# Interface mutations in a minibinder against an Acidaminococcus four-helix bundle protein

The binder covered a long helical face of the target, a four-helix bundle protein from Acidaminococcus. This surface had a hydrophobic middle, aromatic residues toward both ends and charged residues along its edges.

Target sequence: MEYSHKKLTVWQRAMELTDYVLDLTEHFPGKEQYRLVDQMCRAVVSIHSNIAEGRGKGSDKDFIRYLLIARGSACELDTQFLISHKRIYINQQQTQKACAMCYEITSMLTALIAKLDKDNNWKTTKL

Starting binder sequence: NDDDEKDEEIDRLLAEVRKAFRAFLRAASKLMDDPGDDDFDDEFDESYERIMEALDAFQAAVNQ

Folding the sequences together gives this model.
Amino acid sequence: MEYSHKKLTVWQRAMELTDYVLDLTEHFPGKEQYRLVDQMCRAVVSIHSNIAEGRGKGSDKDFIRYLLIARGSACELDTQFLISHKRIYINQQQTQKACAMCYEITSMLTALIAKLDKDNNWKTTKL
Amino acid sequence: NDDDEKDEEIDRLLAEVRKAFRAFLRAASKLMDDPGDDDFDDEFDESYERIMEALDAFQAAVNQ
């Protein structure tokens, strides 16, 4: 399906999540948890890069593969927000907002994958 | 001292990571608007390389 930047809602949500990750990690207290910051940044890059690269592929099957990776990265980031909260790097309101963004992204990716899988299943596994 | 110098280096590398992230987000946005554009495709690939290099340097400094 032809798709513009403004119609890719999951992309816009991922951009908002990236901005929020950068804002939150800038204010992490202390220096001992830079490994968590590194992991969170890599998870965000993975969400964006897999959506963008997958969209550029010529088949729905390849796109699904990339979207599955992006969804896994969003789930990983959700866990990293919970860890950050348990370690008192972010407060409960910040955590609820971050996790809601992750949930929205994973829900959108799941719906998109399901839609593409129906179309791909028709093409590849009919009979 | 040694801890202060390490902390300053890690902070500098994290600032480089943030700068690379903003460039990556711009490149990714352009590519999503026109995924067939060769110049945007190149820009995205270059920005991805730069952010991964910045993250690798940051991770190395964090881990010693």
């Amino acid at each position: 399906m032809e798709y513009s930047h403004k119609k890719l809602t999951v992309w816009q949500r991922a951009m908002e999540l990236t901005d929020y990750v950068l804002d939150l990690t800038e204010h992490f207290p202390g220096k001992e948890q830079y490994r968590l910051v590194d992991q969170m940044c890599r998870a965000v890059v993975s969400i964006h890069s897999n959506i963008a690269e997958g969209r550029g592929k010529g088949s729905d099957k390849d796109f699904i593969r990339y979207l599955l990776i992006a969804r896994g990265s969003a789930c990983e980031l959700d866990t990293q927000f919970l860890i950050s909260h348990k370690r008192i790097y972010i407060n409960q309101q910040q955590t609820q907002k971050a996790c809601a963004m992750c949930y929205e992204i994973t829900s959108m990716l799941t719906a998109l994958i399901a839609k593409l899988d129906k179309d791909n299943n028709w093409k590849t596994t009919k009979l | 001292n040694d801890d202060d110098e390490k902390d300053e280096e890690i902070d500098r590398l994290l600032a480089e990571v943030r700068k690379a992230f903003r460039a990556f987000l711009r490149a990714a946005s352009k590519l999503m608007d026109d995924p067939g554009d060769d110049d945007f495709d190149d820009e995205f690939d270059e920005s991805y390389e730069r952010i991964m290099e910045a993250l690798d340097a940051f991770q190395a400094a964090v881990n010693q």

The binder's first helix ran from target Tyr34 past Leu22 to Trp11, and its second ran back along target Ala52, Val45, Arg42 and Asp38. All structures and effects came from computed predictions, not measurements. Each mutant was compared with the baseline, the best design up to that point.

## L55F

Binder Leu55, in the second helix, lay against target Arg42 and made a backbone hydrogen bond to it. For the L55F mutant, predicted binding deteriorated sharply, and leucine was kept. No reliable binding mode emerged, possibly because the ring did not fit the available space.

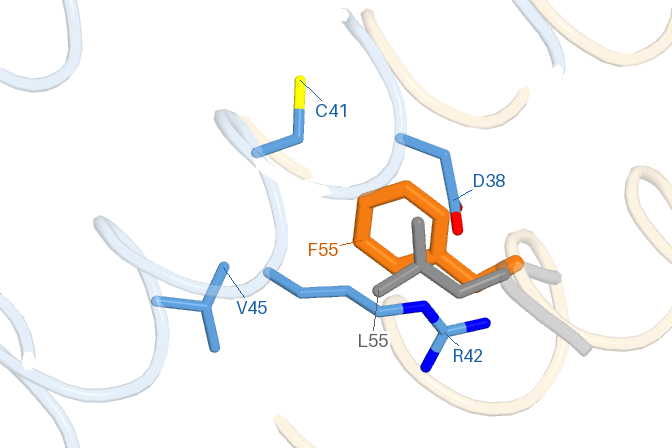
L55F near target Asp38, Cys41, Arg42 and Val45, with the old side chain gray, the new one orange and target residues blue. Dashes in these pictures mark polar contacts in a single prediction; the description keeps to bonds found in a majority of the models.

## D7Q and Q59R

Binder Asp7, in the first helix, grazed target Lys31, while Gln59, in the second, rested on target Asp38. The change helped predicted binding and became the baseline. Gln7 hydrogen-bonded to target Tyr34, and Arg59 formed a salt bridge with Asp38. Either gain may have outweighed the positive charge now beside target Arg42 and a lost hydrogen bond between binder Arg18 and target Thr25.

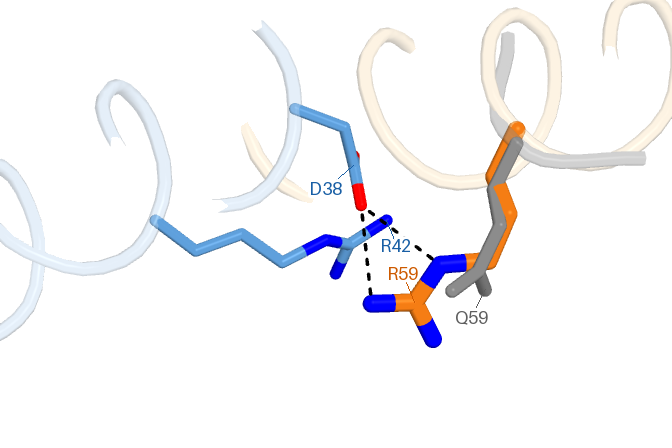
Q59R with target Asp38 and Arg42.

## L55V

This mutation shortened binder Leu55, the partner of target Arg42. Predicted affinity fell steeply, and the baseline stood. The mutant could not be placed with confidence. Valine is hydrophobic but branches next to the backbone, so reach and shape probably mattered here.

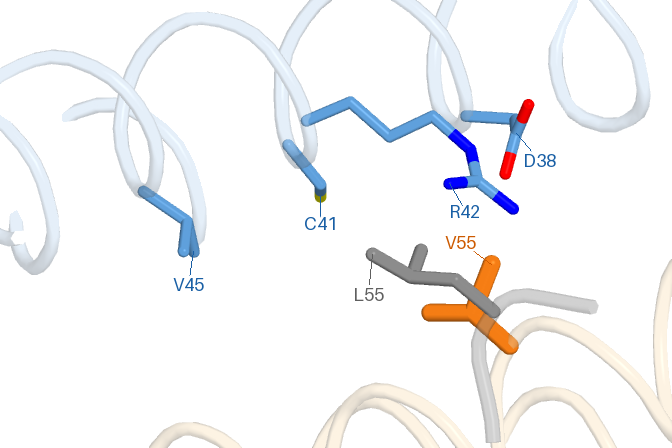
L55V with target Asp38, Cys41, Arg42 and Val45.

## F21I

Binder Phe21, midway along the first helix, sat among target Thr18, Leu22, Cys41, Val44 and Val45. The modelled interaction benefited greatly from F21I, which was carried forward. Ile21 retained Leu22, Cys41 and Val45 but no longer reached Thr18 or Val44. The ring may have crowded this hydrophobic patch, with a smaller side chain letting the helix seat better.

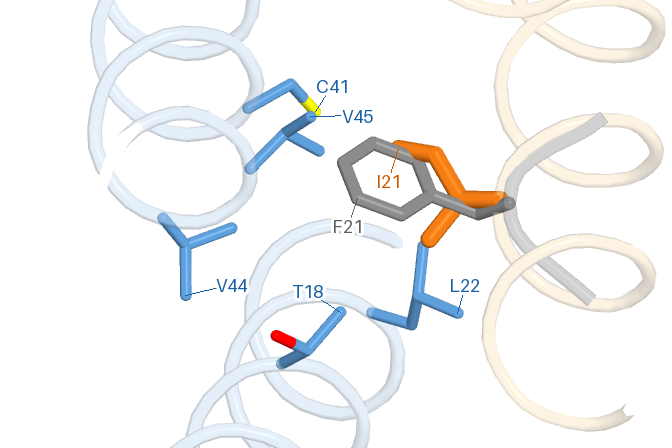
F21I with target Thr18, Leu22, Cys41, Val44 and Val45.

## Y48L and D56S

In the binder's second helix, Tyr48 covered target Val45 and Ser49, and Asp56 formed a salt bridge with target Arg42. Predicted binding was down for this pair, and neither mutation was kept. Leu48 reached only Ser49, and Ser56 hardly met Arg42. Reduced hydrophobic cover, the missing charge pair or both could explain the decline.

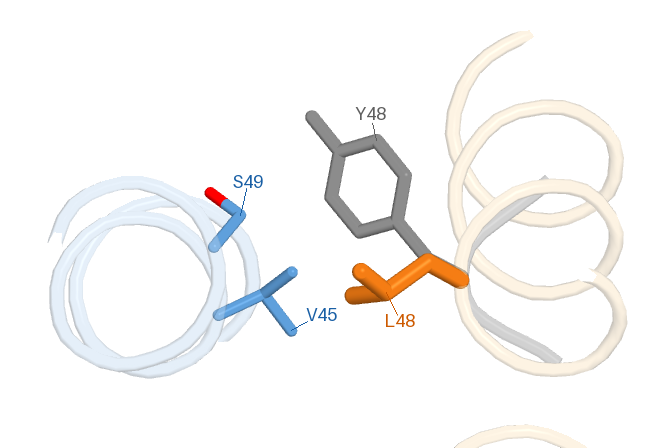
Y48L with target Val45 and Ser49.

## S29F and R59N

Binder Ser29, in the first helix, skimmed target Met15, while Arg59 paired with target Asp38 and leaned on Arg42. The model indicated a much weaker interface, so the baseline remained. Phe29 packed against Met15, and Asn59 touched Asp38 without a salt bridge. Losing that bridge was a plausible cause, although the added ring could also have hurt.

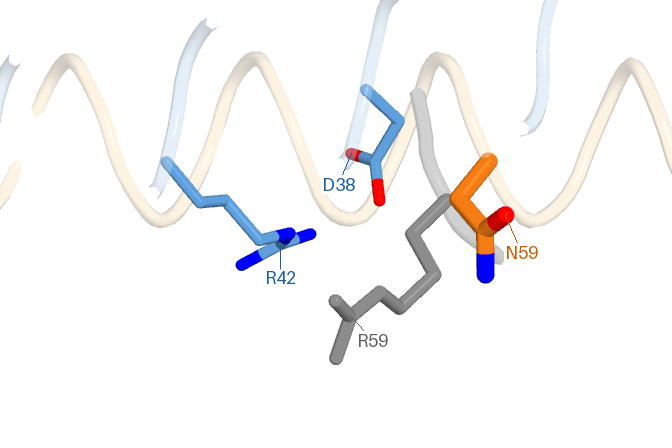
R59N with target Asp38 and Arg42.

## A28G

Binder Ala28, in the first helix, contacted target Trp11 and Met15, with a backbone hydrogen bond to Trp11. For A28G, computed binding deteriorated, and alanine stayed. Gly28 almost lost touch with Trp11, though binder Phe58 gained target Val37. Removing the methyl group probably cost packing and may have loosened the helix.

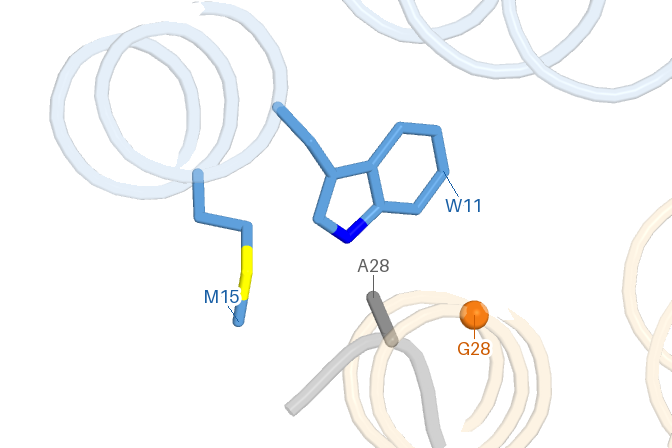
A28G with target Trp11 and Met15.

## L55Y

Tyrosine replaced binder Leu55 beside target Arg42. The change severely hurt predicted binding and was discarded. The complex had no dependable arrangement, but the resemblance to L55F suggested that this site accommodated aromatic rings poorly.

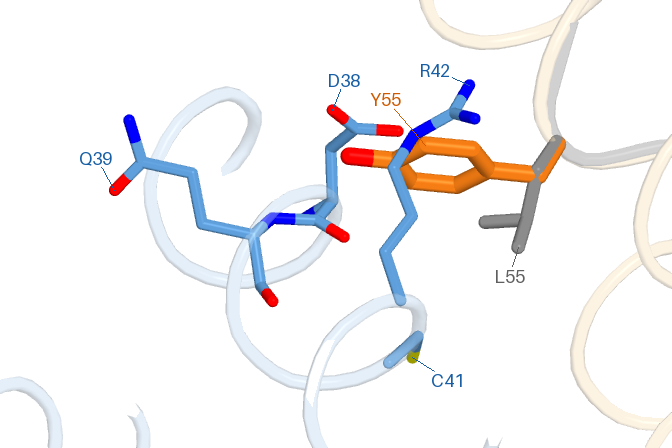
L55Y laid onto the earlier design's pose, with target Asp38, Gln39, Cys41 and Arg42.

## R22L and I51F

Binder Arg22, in the first helix, touched target Leu22, and binder Ile51, in the second, touched target Val45. Expected affinity dropped far below the baseline, which was retained. Without a trustworthy pose, new contacts could not be assigned. Phe51 may have overfilled the middle of the interface, but its effect was not separated from that of R22L.

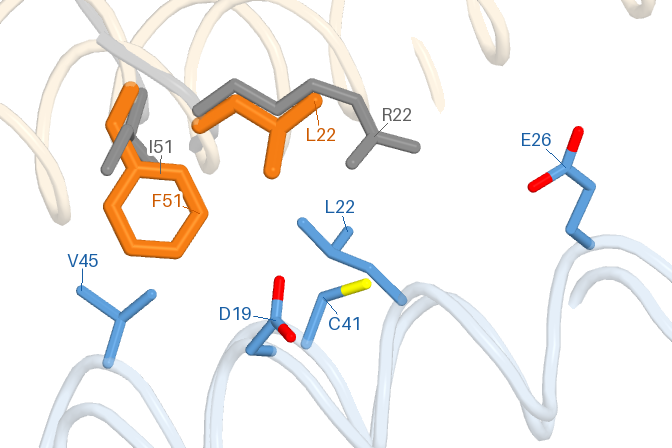
I51F and R22L laid onto the earlier design's pose, with target Asp19, Leu22, Glu26, Cys41 and Val45.

## I51V

This mutation trimmed one carbon from binder Ile51 where it met target Val45. The predicted interaction benefited, and I51V joined the baseline. Val51 still touched Val45, and the gains lay elsewhere: binder Arg22 formed a salt bridge with target Asp19, while binder Met32 and Phe58 reached target Ile51 and Val37, respectively. Less central bulk may have allowed both helices to settle closer.

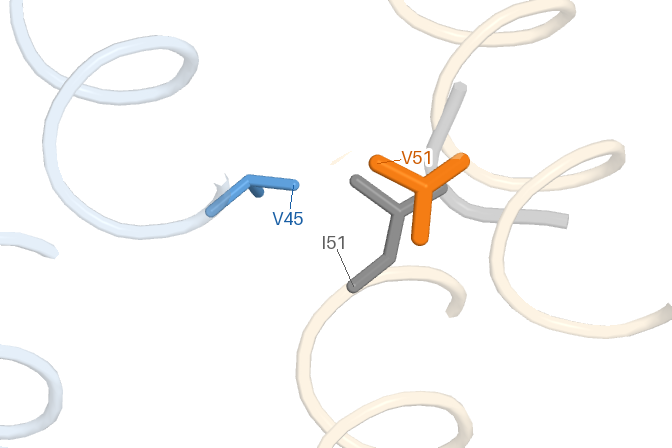
I51V with target Val45.

## F24S and L25T

In the binder's first helix, Phe24 covered target Val45, His48 and Ser49, and Leu25 met target Met15, Thr18 and His48. Modelled binding was sharply down, and the pair was rejected. Ser24 made no lasting contact, Thr25 kept only Met15, and binder Val17 left target Cys41. The small polar side chains probably buried too little of this surface.

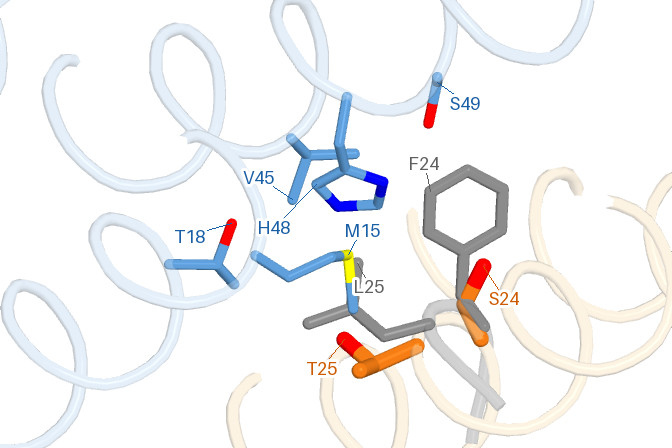
L25T and F24S with target Met15, Thr18, Val45, His48 and Ser49.

## Y48D

Aspartate replaced binder Tyr48, which lay across target Val45 and Ser49. According to the model, the interface weakened greatly, so tyrosine remained. No convincing pose was found. The mutation likely removed useful aromatic packing and placed a charge beside hydrophobic Val45, where shedding water would be costly.

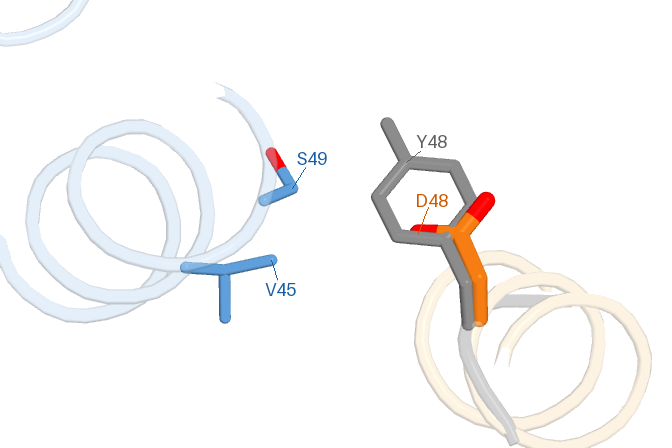
Y48D laid onto the earlier design's pose, with target Val45 and Ser49.

## A28I and F58Y

Binder Ala28 rested on target Trp11, and Phe58, in the second helix, on target Tyr34, Val37 and Asp38. For this mutant, predicted binding persisted about unchanged, and the baseline was kept. Ile28 added target Met15 and His48, while Tyr58 gave up Val37 and hydrogen-bonded to the Tyr34 backbone. Binder Arg18 and Met32 also gained contacts, but Val17, Phe24 and Leu25 lost some, so the effects may have cancelled.

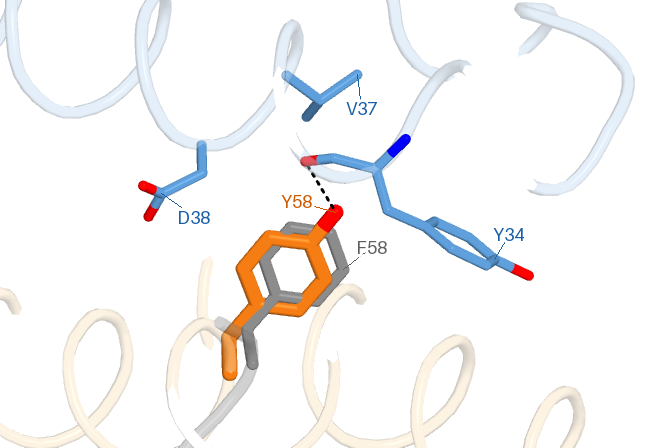
F58Y with target Tyr34, Val37 and Asp38.

## P35W and D56Y

Binder Pro35, in the loop between the helices, brushed target Arg55, and Asp56 paired with target Arg42. The change hurt computed binding and was not adopted. Trp35 spread over target Ala52, Arg55 and Gly56, whereas Tyr56 scarcely reached Arg42. The added packing apparently failed to offset losing the salt bridge, the rigidity of proline or both.

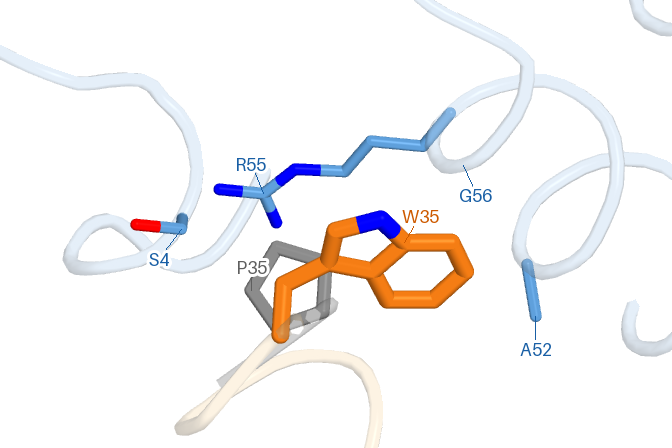
P35W with target Ser4, Ala52, Arg55 and Gly56.

## R18E and R59Q

Binder Arg18, in the first helix, touched target Leu22 and formed a salt bridge with Glu26, as binder Arg59 did with target Asp38. Predicted affinity declined heavily, and both arginines stayed. Glu18 kept Leu22 but set a negative charge near Glu26, and Gln59 met Asp38 without charge pairing. The combined loss of attraction to these acidic residues was the likely cause.

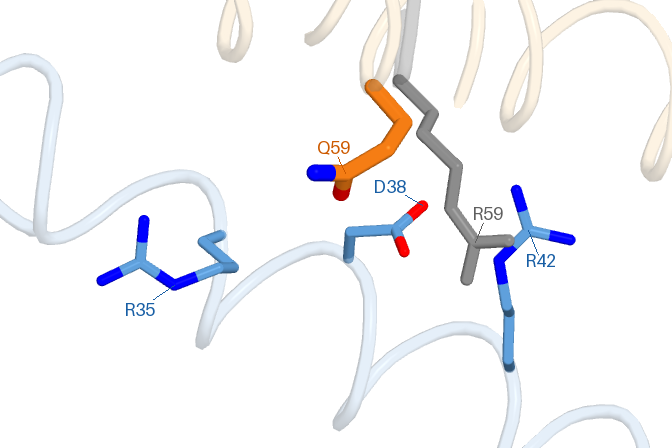
R59Q with target Arg35, Asp38 and Arg42.

## P35W and L55Q

Binder Pro35 had marginal contact with target Arg55, and Leu55 lay against target Arg42. The modelled interaction suffered badly, leaving the baseline in place. The mutant's placement was uncertain. Because the previous Trp35 mutant had kept a defined pose and the other Leu55 replacements had not, polar Gln55 was the stronger suspect, though it was not tested alone.

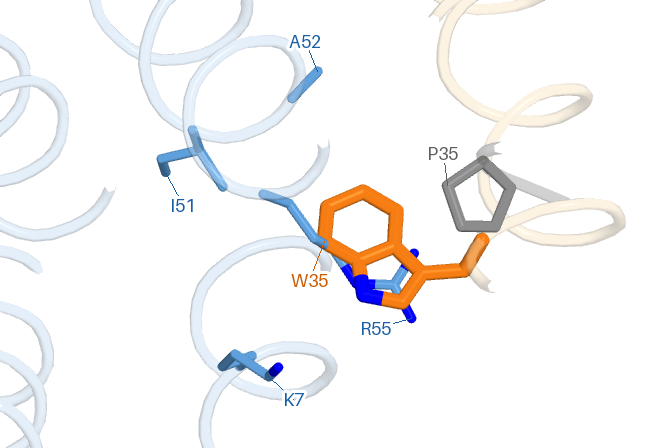
P35W laid onto the earlier design's pose, with target Lys7, Ile51, Ala52 and Arg55.

## I21V and M32Y

Binder Ile21 contacted target Leu22, Cys41 and Val45, while Met32, late in the first helix, met target Trp11, Ile51, Ala52 and Arg55. Predicted binding was roughly flat, and neither mutation was carried forward. Val21 kept only Leu22, and Tyr32 lay against target Lys7, Trp11, Gln12 and Met15, without the former backbone hydrogen bond to Arg55. Other first-helix contacts were both gained and lost, suggesting a different but comparable fit.

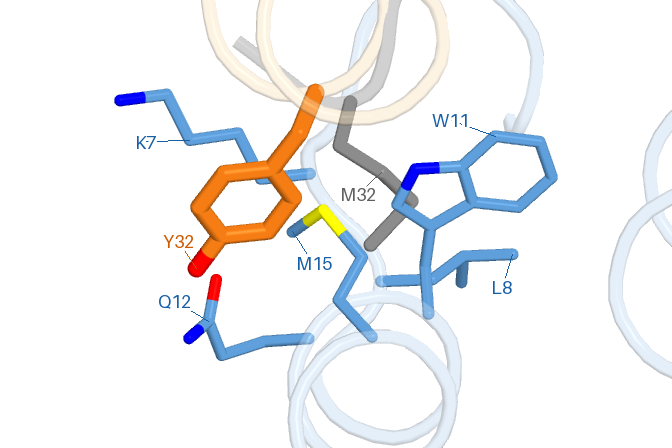
M32Y with the old binder laid onto the new pose, showing target Lys7, Leu8, Trp11, Gln12 and Met15.

## The resulting design and the target's preferences

The best design combined D7Q, F21I, I51V and Q59R and was predicted to bind far better than the starting binder, in a confidently modelled complex.

Final binder sequence: NDDDEKQEEIDRLLAEVRKAIRAFLRAASKLMDDPGDDDFDDEFDESYERVMEALDAFRAAVNQ

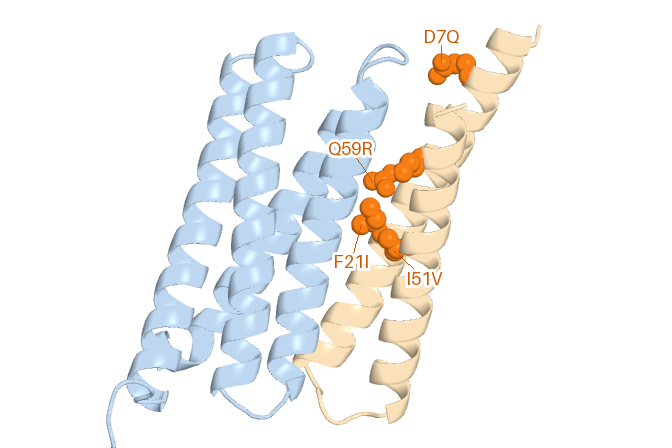
The whole final complex, with the target pale blue, the binder pale orange and side chains that differ from the start as orange spheres.

The predictions favored modest aliphatic side chains at the center, with binder Ile21 and Val51 facing the patch around target Val45. Larger hydrophobic residues suited the surrounding binder positions: tyrosine at 48 and, tested only together, phenylalanine at 24 and leucine at 25. Position 55 accepted none of the alternatives to leucine that were tried, and position 28 preferred alanine to glycine.

At the edges, the predictions favored complementary polar groups, with binder Arg18, Arg22, Asp56 and Arg59 opposite target Glu26, Asp19, Arg42 and Asp38, respectively, and binder Gln7 hydrogen-bonded to target Tyr34. These positions were mutated only alongside others, so their individual worth remained uncertain. The results argued against aromatic rings at binder positions 21, 55 and probably 51, against small polar or charged residues at the hydrophobic contacts, and against giving up salt bridges for extra peripheral packing.